Editing a nanobody against a heavy metal-associated domain

The target is a heavy metal-associated domain-containing protein from Ferrovibrio, or possibly one domain of it. Its site is a mostly helical surface, rich in alanine and bordered by charged side chains. Nothing here has been assayed: the structures and all effects on binding are a model's predictions.

Target sequence: MYVLSIEGMTCEACKRAISTAIGLAAPGIPFEVDLARNQVRFNALPTTAQATVRNAIRDAGYGILETGSR

Starting nanobody, numbered sequentially: QVQLQESGGGLVQAGSSLRLACAATGSTSSIFIMGWYRQAPGKQRGMVAIILRRGSAFYADSVKGRFTISRDNAKNTVYLQMNSLKPEDTATYYCHALAVSGRSPSGRAYDYWGQGTQVTVSS

This is the structural model for those sequences.
Amino acid sequence: MYVLSIEGMTCEACKRAISTAIGLAAPGIPFEVDLARNQVRFNALPTTAQATVRNAIRDAGYGILETGSR
Amino acid sequence: QVQLQESGGGLVQAGSSLRLACAATGSTSSIFIMGWYRQAPGKQRGMVAIILRRGSAFYADSVKGRFTISRDNAKNTVYLQMNSLKPEDTATYYCHALAVSGRSPSGRAYDYWGQGTQVTVSS
Repeated sequence: MYVLSIEGMTCEACKRAISTAIGLAAPGIPFEVDLARNQVRFNALPTTAQATVRNAIRDAGYGILETGSR
Repeated sequence: QVQLQESGGGLVQAGSSLRLACAATGSTSSIFIMGWYRQAPGKQRGMVAIILRRGSAFYADSVKGRFTISRDNAKNTVYLQMNSLKPEDTATYYCHALAVSGRSPSGRAYDYWGQGTQVTVSS
């Protein structure tokens, strides 16, 4: 499981922008956007796609929190 | 409230180039994603190219290497440069914008579409 904590994902509408960006960056890879936890979760995200997904989220205008987590 | 105005479509021969433009007006700071979609008769509307707020671009496989999407933030305009056009590129091309009204929990997502511009590529 690969989990990203998202800064600025504060509304249902934000889920759409983030979901669109992830779908473009990692086509065909399932994910869940959890607004209540401010998280995007992947059952499995290949290492080769991780930077691309993170960059797409940032390029859509959202931050990724890296504090205290692996 | 965002308005999208497309331009640049036309009838061209295969192998030619066209450049589409989509000018956005109104609450353009709320736009997160812009892109071009196309629809041929009898087909579903499909993604052609999408550009994110900070300039990352994504393309349908059928247009990679031939089409380039770009953004001029000073003019609030997105362009689609279409090179090496093929008859299968014939379609109505629609500009799309995804906007989010604020970042509060009550923020809403809005899809804005242009009226479409026809691109016809003859053999």

At the start, the binder's CDR1 lies against target Ala17 and Thr20, CDR2 reaches from Leu24 to Asp59, and CDR3 covers Ala13 and Arg16. Each mutant is made from and compared with the best design so far, the baseline. Edits are always on the binder.

The first mutant is S56N/L98F/S104I. Ser56 hydrogen-bonds to target Asp59, Leu98 rests on target Arg16 and Ala17, and Ser104 grazes target Thr10 and Cys11. Computed binding goes down, and no reliable pose emerges. A ring may fit poorly at 98, though any of the edits could be responsible.

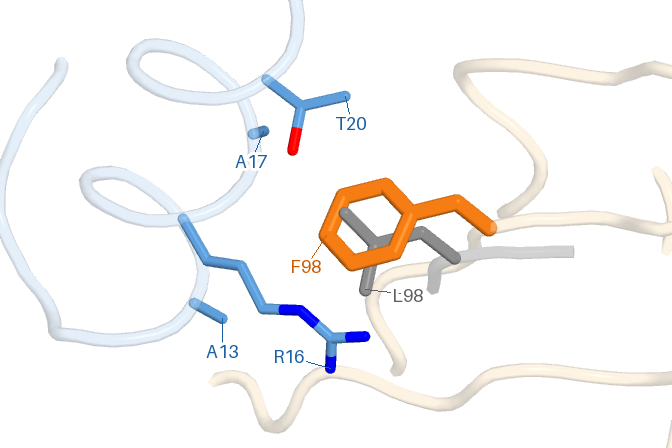
L98F, with the old side chain gray, the new one orange, and target Ala13, Arg16, Ala17 and Thr20 blue. Only one of the repeated predictions is pictured each time, with dashes for its possible hydrogen bonds; the description keeps to bonds found in a majority of the models.

G107Y/A109Y changes a glycine that brushes target Cys11 and Ala13 and an alanine seated against Ala13. Predicted binding is reduced. The pose is uncertain, but this stretch of CDR3 may lack room for tyrosines.

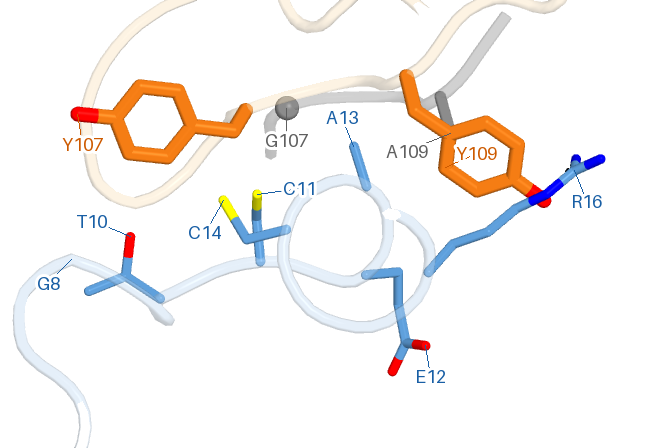
G107Y/A109Y near target Cys11, Glu12, Ala13 and Arg16.

F58G/L98Y/S104N removes the ring covering target Leu24 and Ala25, and again alters Leu98, on target Arg16 and Ala17, and peripheral Ser104. The mutant is expected to be a weaker binder. It cannot be placed reliably, so lost hydrophobic contact and crowding at 98 are only possibilities.

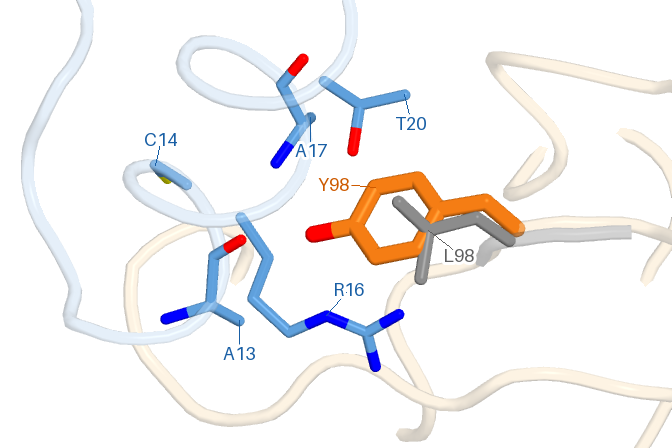
L98Y laid onto the baseline pose, near target Arg16 and Ala17.

In R54K/V100L, the arginine lies against target Asp59 and bonds to its backbone, while the valine touches target Ala13. Predicted binding is essentially unchanged, and the baseline stays. Both new side chains keep their partners, which may explain the tolerance, although the backbone bond at 54 goes and binder Leu98 loses contact with target Ala17.

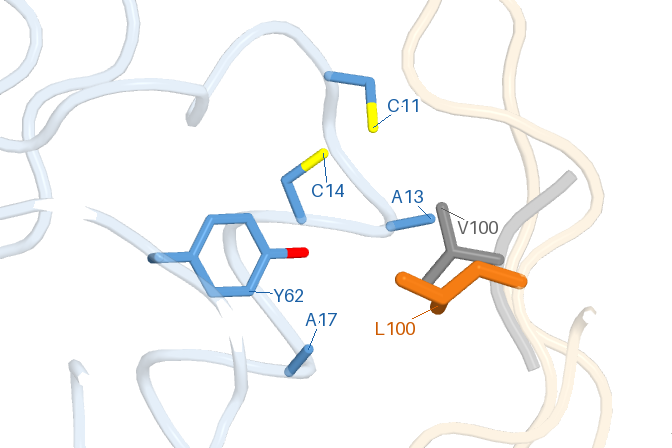
V100L near target Ala13, Ala17 and Tyr62.

R53K/R54G replaces two arginines that bond backbone to backbone with target Asp59. Arg53 also leans on target Ala60, and Arg54 on Asp59. Computed binding goes up, making this the baseline. Those side contacts go, both backbone bonds survive, and binder Ser56 adds a backbone hydrogen bond to Asp59. This turn seems to grip through its main chain, and flexible glycine may help it settle.

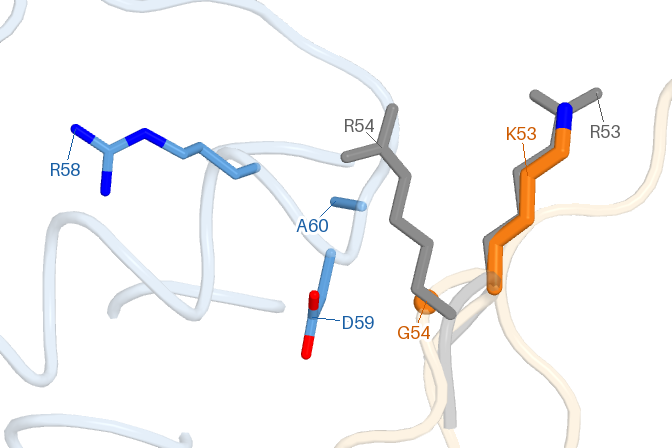
R53K/R54G beside target Arg58, Asp59 and Ala60.

L52R/F58D puts charges where Leu52 meets target Ala56 and Asp59 and where Phe58 meets target Leu24. Predicted binding is sharply reduced, with no dependable pose. Although arginine could in principle pair with Asp59, burying charges against mostly nonpolar surface is probably costly.

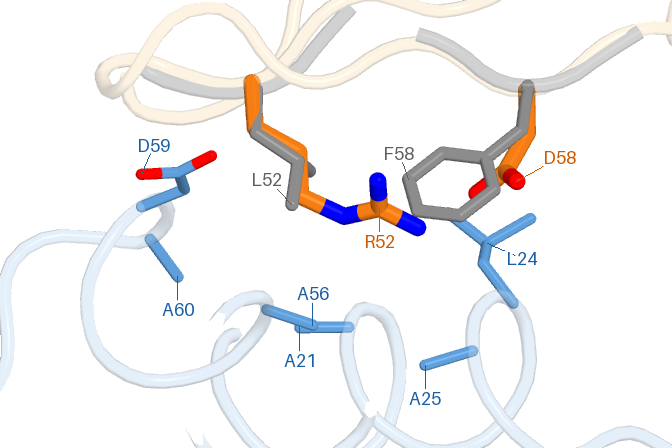
L52R/F58D laid onto the baseline pose, near target Leu24, Ala56 and Asp59.

F32L/S106A changes Phe32, by now only skimming target Ala17 and Ala60, and Ser106, which has no lasting contact. The result is expected to be a stronger binder, and both edits are kept. Leu32 nestles against target Ala13 and Ala17, and binder Ala109 gains contact with target Arg16. Leucine may fit these alanines better than a flat ring, though its contribution is not isolated.

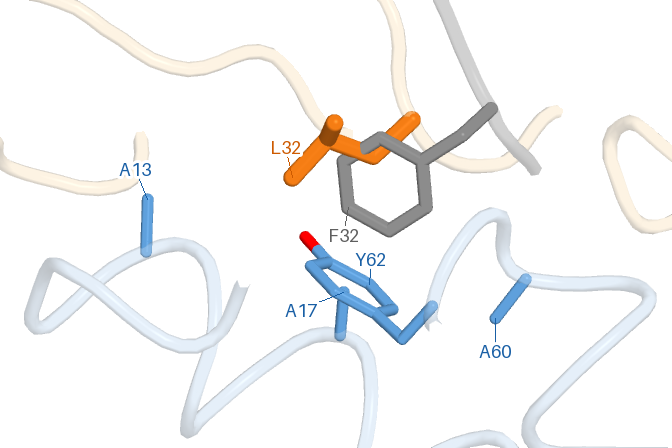
F32L among target Ala13, Ala17, Ala60 and Tyr62.

F58I/V100L swaps the ring over target Leu24 and Ala25 and the valine on target Ala13. Computed binding drops steeply, and the pose is unresolved. Since V100L appears tolerated in an earlier mutant, suspicion falls on isoleucine, which may not cover the patch as phenylalanine does.

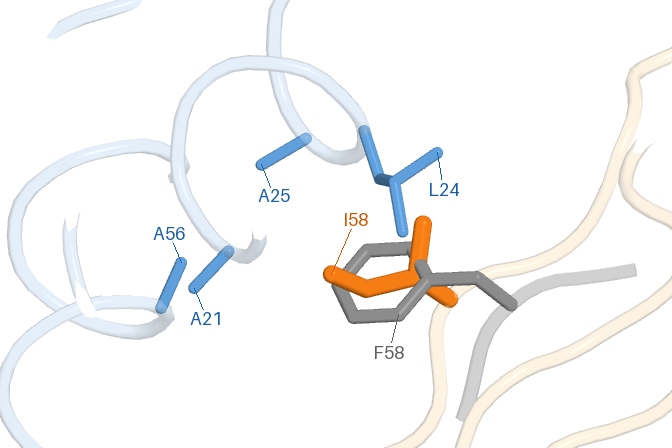
F58I near target Ala21, Leu24, Ala25 and Ala56.

In L52H/S104T, the leucine sits among target Ala21, Ala56 and Asp59, and the serine now hydrogen-bonds to the backbone of target Thr10. Predicted binding is greatly reduced. No trustworthy pose separates the causes: polar histidine may suit the alanines poorly, or threonine may disturb CDR3.

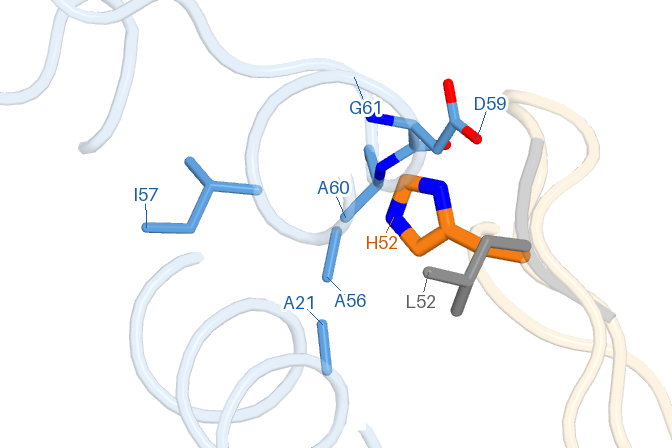
L52H laid onto the baseline pose, near target Ala21, Ala56 and Asp59.

R103G removes an arginine that bonds to target Thr10 and Gly61 in the starting design but has no stable partner in the baseline. Predicted binding is improved, and the edit is carried forward. Glycine has no stable partner either, so contacts do not explain the gain.

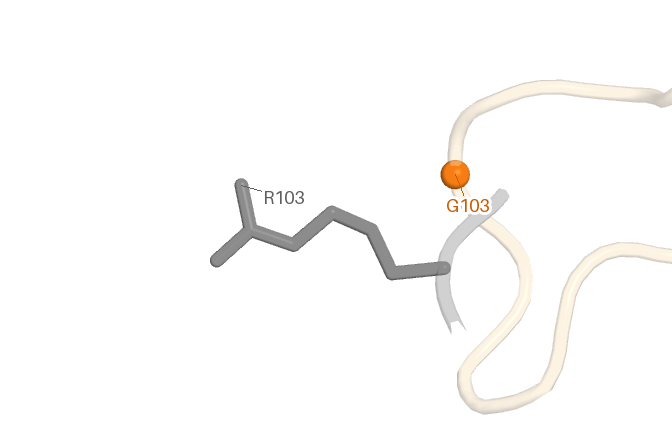
R103G, with the old binder laid onto the new pose and no target residue near enough to draw.

M34T/S56T/R108E alters Met34, which makes no regular target contact, Ser56, bonded to target Asp59, and Arg108, which grazes target Ala13. Computed binding goes up, and all three edits join the baseline. Thr56 lies against Asp59, keeping the hydrogen bond and also making a backbone one. Thr34 remains uninvolved, and Glu108 only brushes target Glu12 and Ala13. Threonine may hold the hydroxyl more steadily, but the credit cannot be divided.

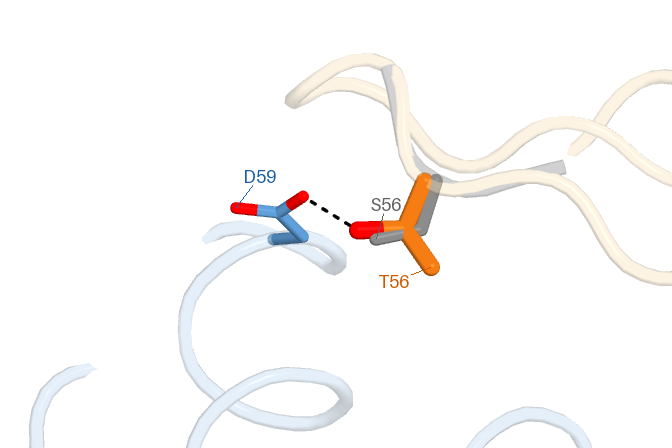
S56T beside target Asp59.

F58V/G107Y replaces the ring on target Leu24 and Ala25 and a glycine now bonded backbone to backbone with target Ala13. This is expected to be a much weaker binder, and it has no convincing pose. Valine may cover too little, while tyrosine may push the backbones apart.

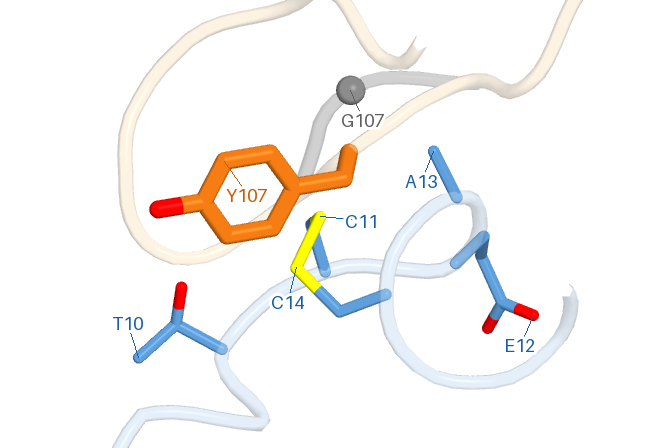
G107Y laid onto the baseline pose, near target Cys11, Glu12 and Ala13.

I50T/L98G/E108T changes Ile50 on target Leu24, Leu98 on target Arg16 and Ala17, and Glu108 at the fringe of target Glu12 and Ala13. Computed binding goes far down. The new contacts are uncertain, but losing nonpolar surface at 50 and 98 plausibly leaves gaps.

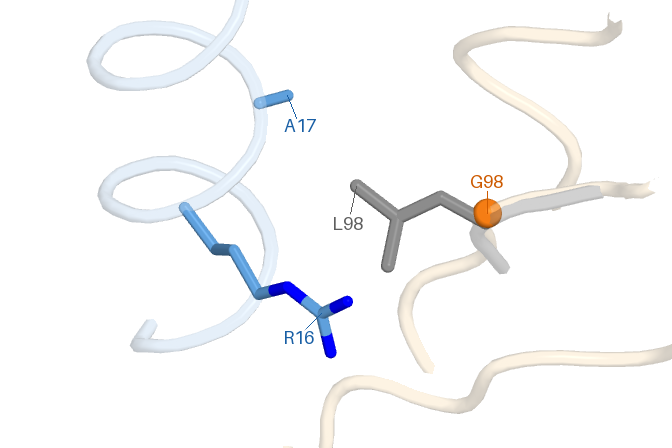
L98G laid onto the baseline pose, beside target Arg16 and Ala17.

L52Y/F58I adds a ring where leucine meets target Ala21, Ala56 and Asp59, and removes the one on target Leu24 and Ala25. Predicted binding falls heavily, without a settled pose. Tyrosine may be too large, although F58I, present in another large loss, could suffice.

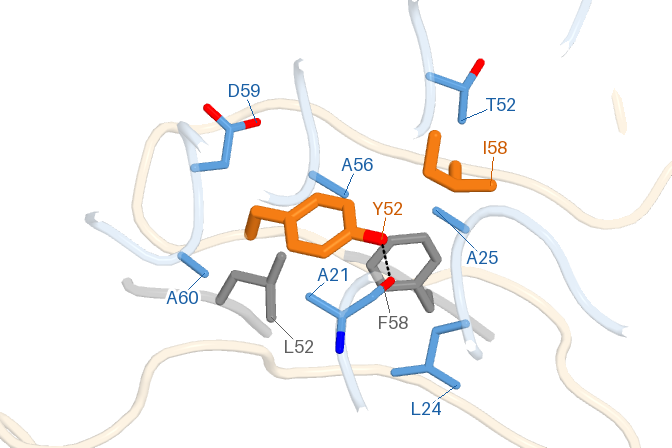
L52Y/F58I near target Ala21, Leu24, Ala25, Ala56 and Asp59.

In G55T/F58P/G107L, Gly55 lightly touches target Asp59, Phe58 covers target Leu24 and Ala25, and Gly107 bonds to target Ala13. A far weaker binder is expected, and its placement is unclear. Adding proline and replacing two glycines restricts the backbone, which may compound the loss of the ring.

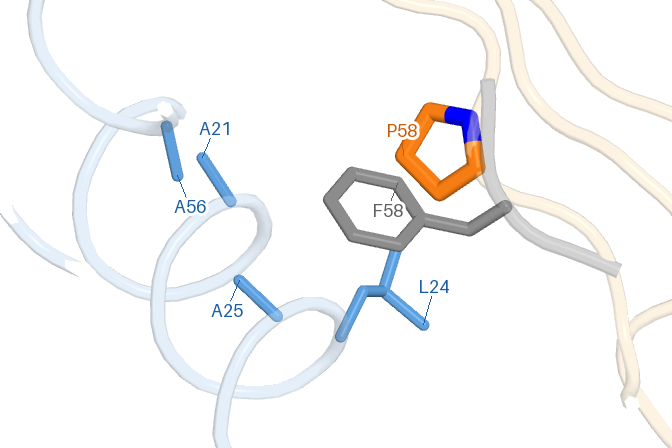
F58P near target Ala21, Leu24, Ala25 and Ala56.

T56H/D111V changes the threonine bonded to target Asp59 and the aspartate forming a salt bridge with target Arg16. Predicted binding is severely reduced, with no reliable pose. Valine cannot make that bridge, and histidine lacks the small hydroxyl, so both polar anchors are probably compromised.

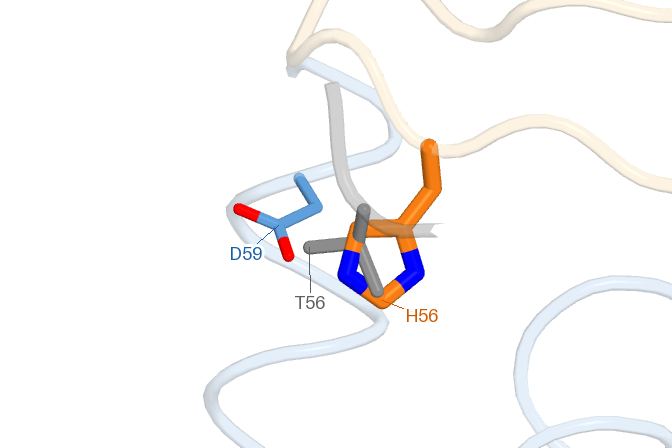
T56H beside target Asp59.

L98M/G102E replaces the leucine against target Arg16 and Ala17 and a glycine with no persistent contact. Computed binding goes up, and both edits are kept. Met98 has the same partners, while Glu102 finds no steady one. Flexible, unbranched methionine may fit where rings crowd and glycine leaves a hole, but the contacts do not show which edit helps.

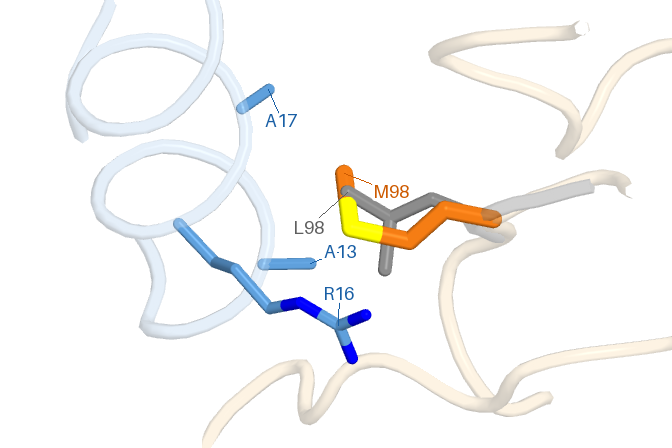
L98M near target Ala13, Arg16 and Ala17.

This mutant is the best design overall, carrying F32L/M34T/R53K/R54G/S56T/L98M/G102E/R103G/S106A/R108E. Its predicted binding is greatly improved over the start, and its interface is modelled with confidence.

Final sequence: QVQLQESGGGLVQAGSSLRLACAATGSTSSILITGWYRQAPGKQRGMVAIILKGGTAFYADSVKGRFTISRDNAKNTVYLQMNSLKPEDTATYYCHAMAVSEGSPAGEAYDYWGQGTQVTVSS

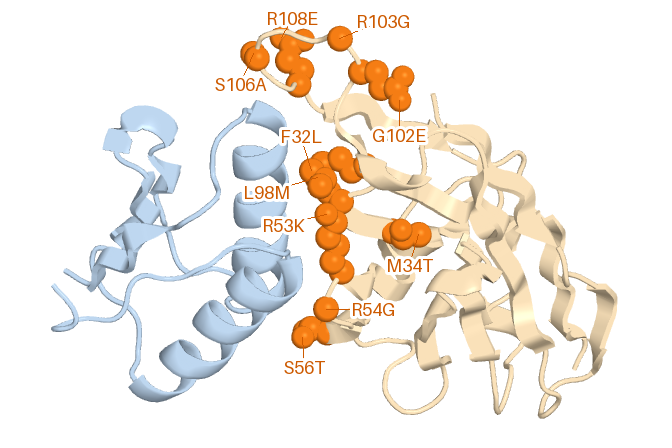
The final complex, with the target pale blue, the binder pale orange, and side chains that differ from the start as orange spheres.

Against this target, the predictions favor medium-sized nonpolar side chains over the alanine-rich helices. Binder Leu32, Ile33, Met98 and Val100, with the smaller Ala109, cover target Ala13, Arg16, Ala17 and Thr20. Binder Leu52 fits among target Ala21, Ala56 and Ala60, while Ile50 and the aromatic Phe58 cover target Leu24.

Polar anchors border that core. Target Asp59 takes backbone bonds from binder Lys53 and Gly54 and appears to prefer a small hydroxyl side chain at 56. Target Arg16 pairs with the acidic binder Asp111, and the small binder residues Ala106 and Gly107 bond to the backbone of target Glu12 and Ala13. Long arginines at binder positions 53, 54, 103 and 108 appear dispensable.

The predictions disfavor replacing binder Phe58 or Asp111, charge or rings at 52, rings or glycine at 98, losing the hydroxyl at 56, and bulk at 107 or 109. These warnings all come from combined edits, so they are firmest where the pattern recurs, as at 52, 58 and 107.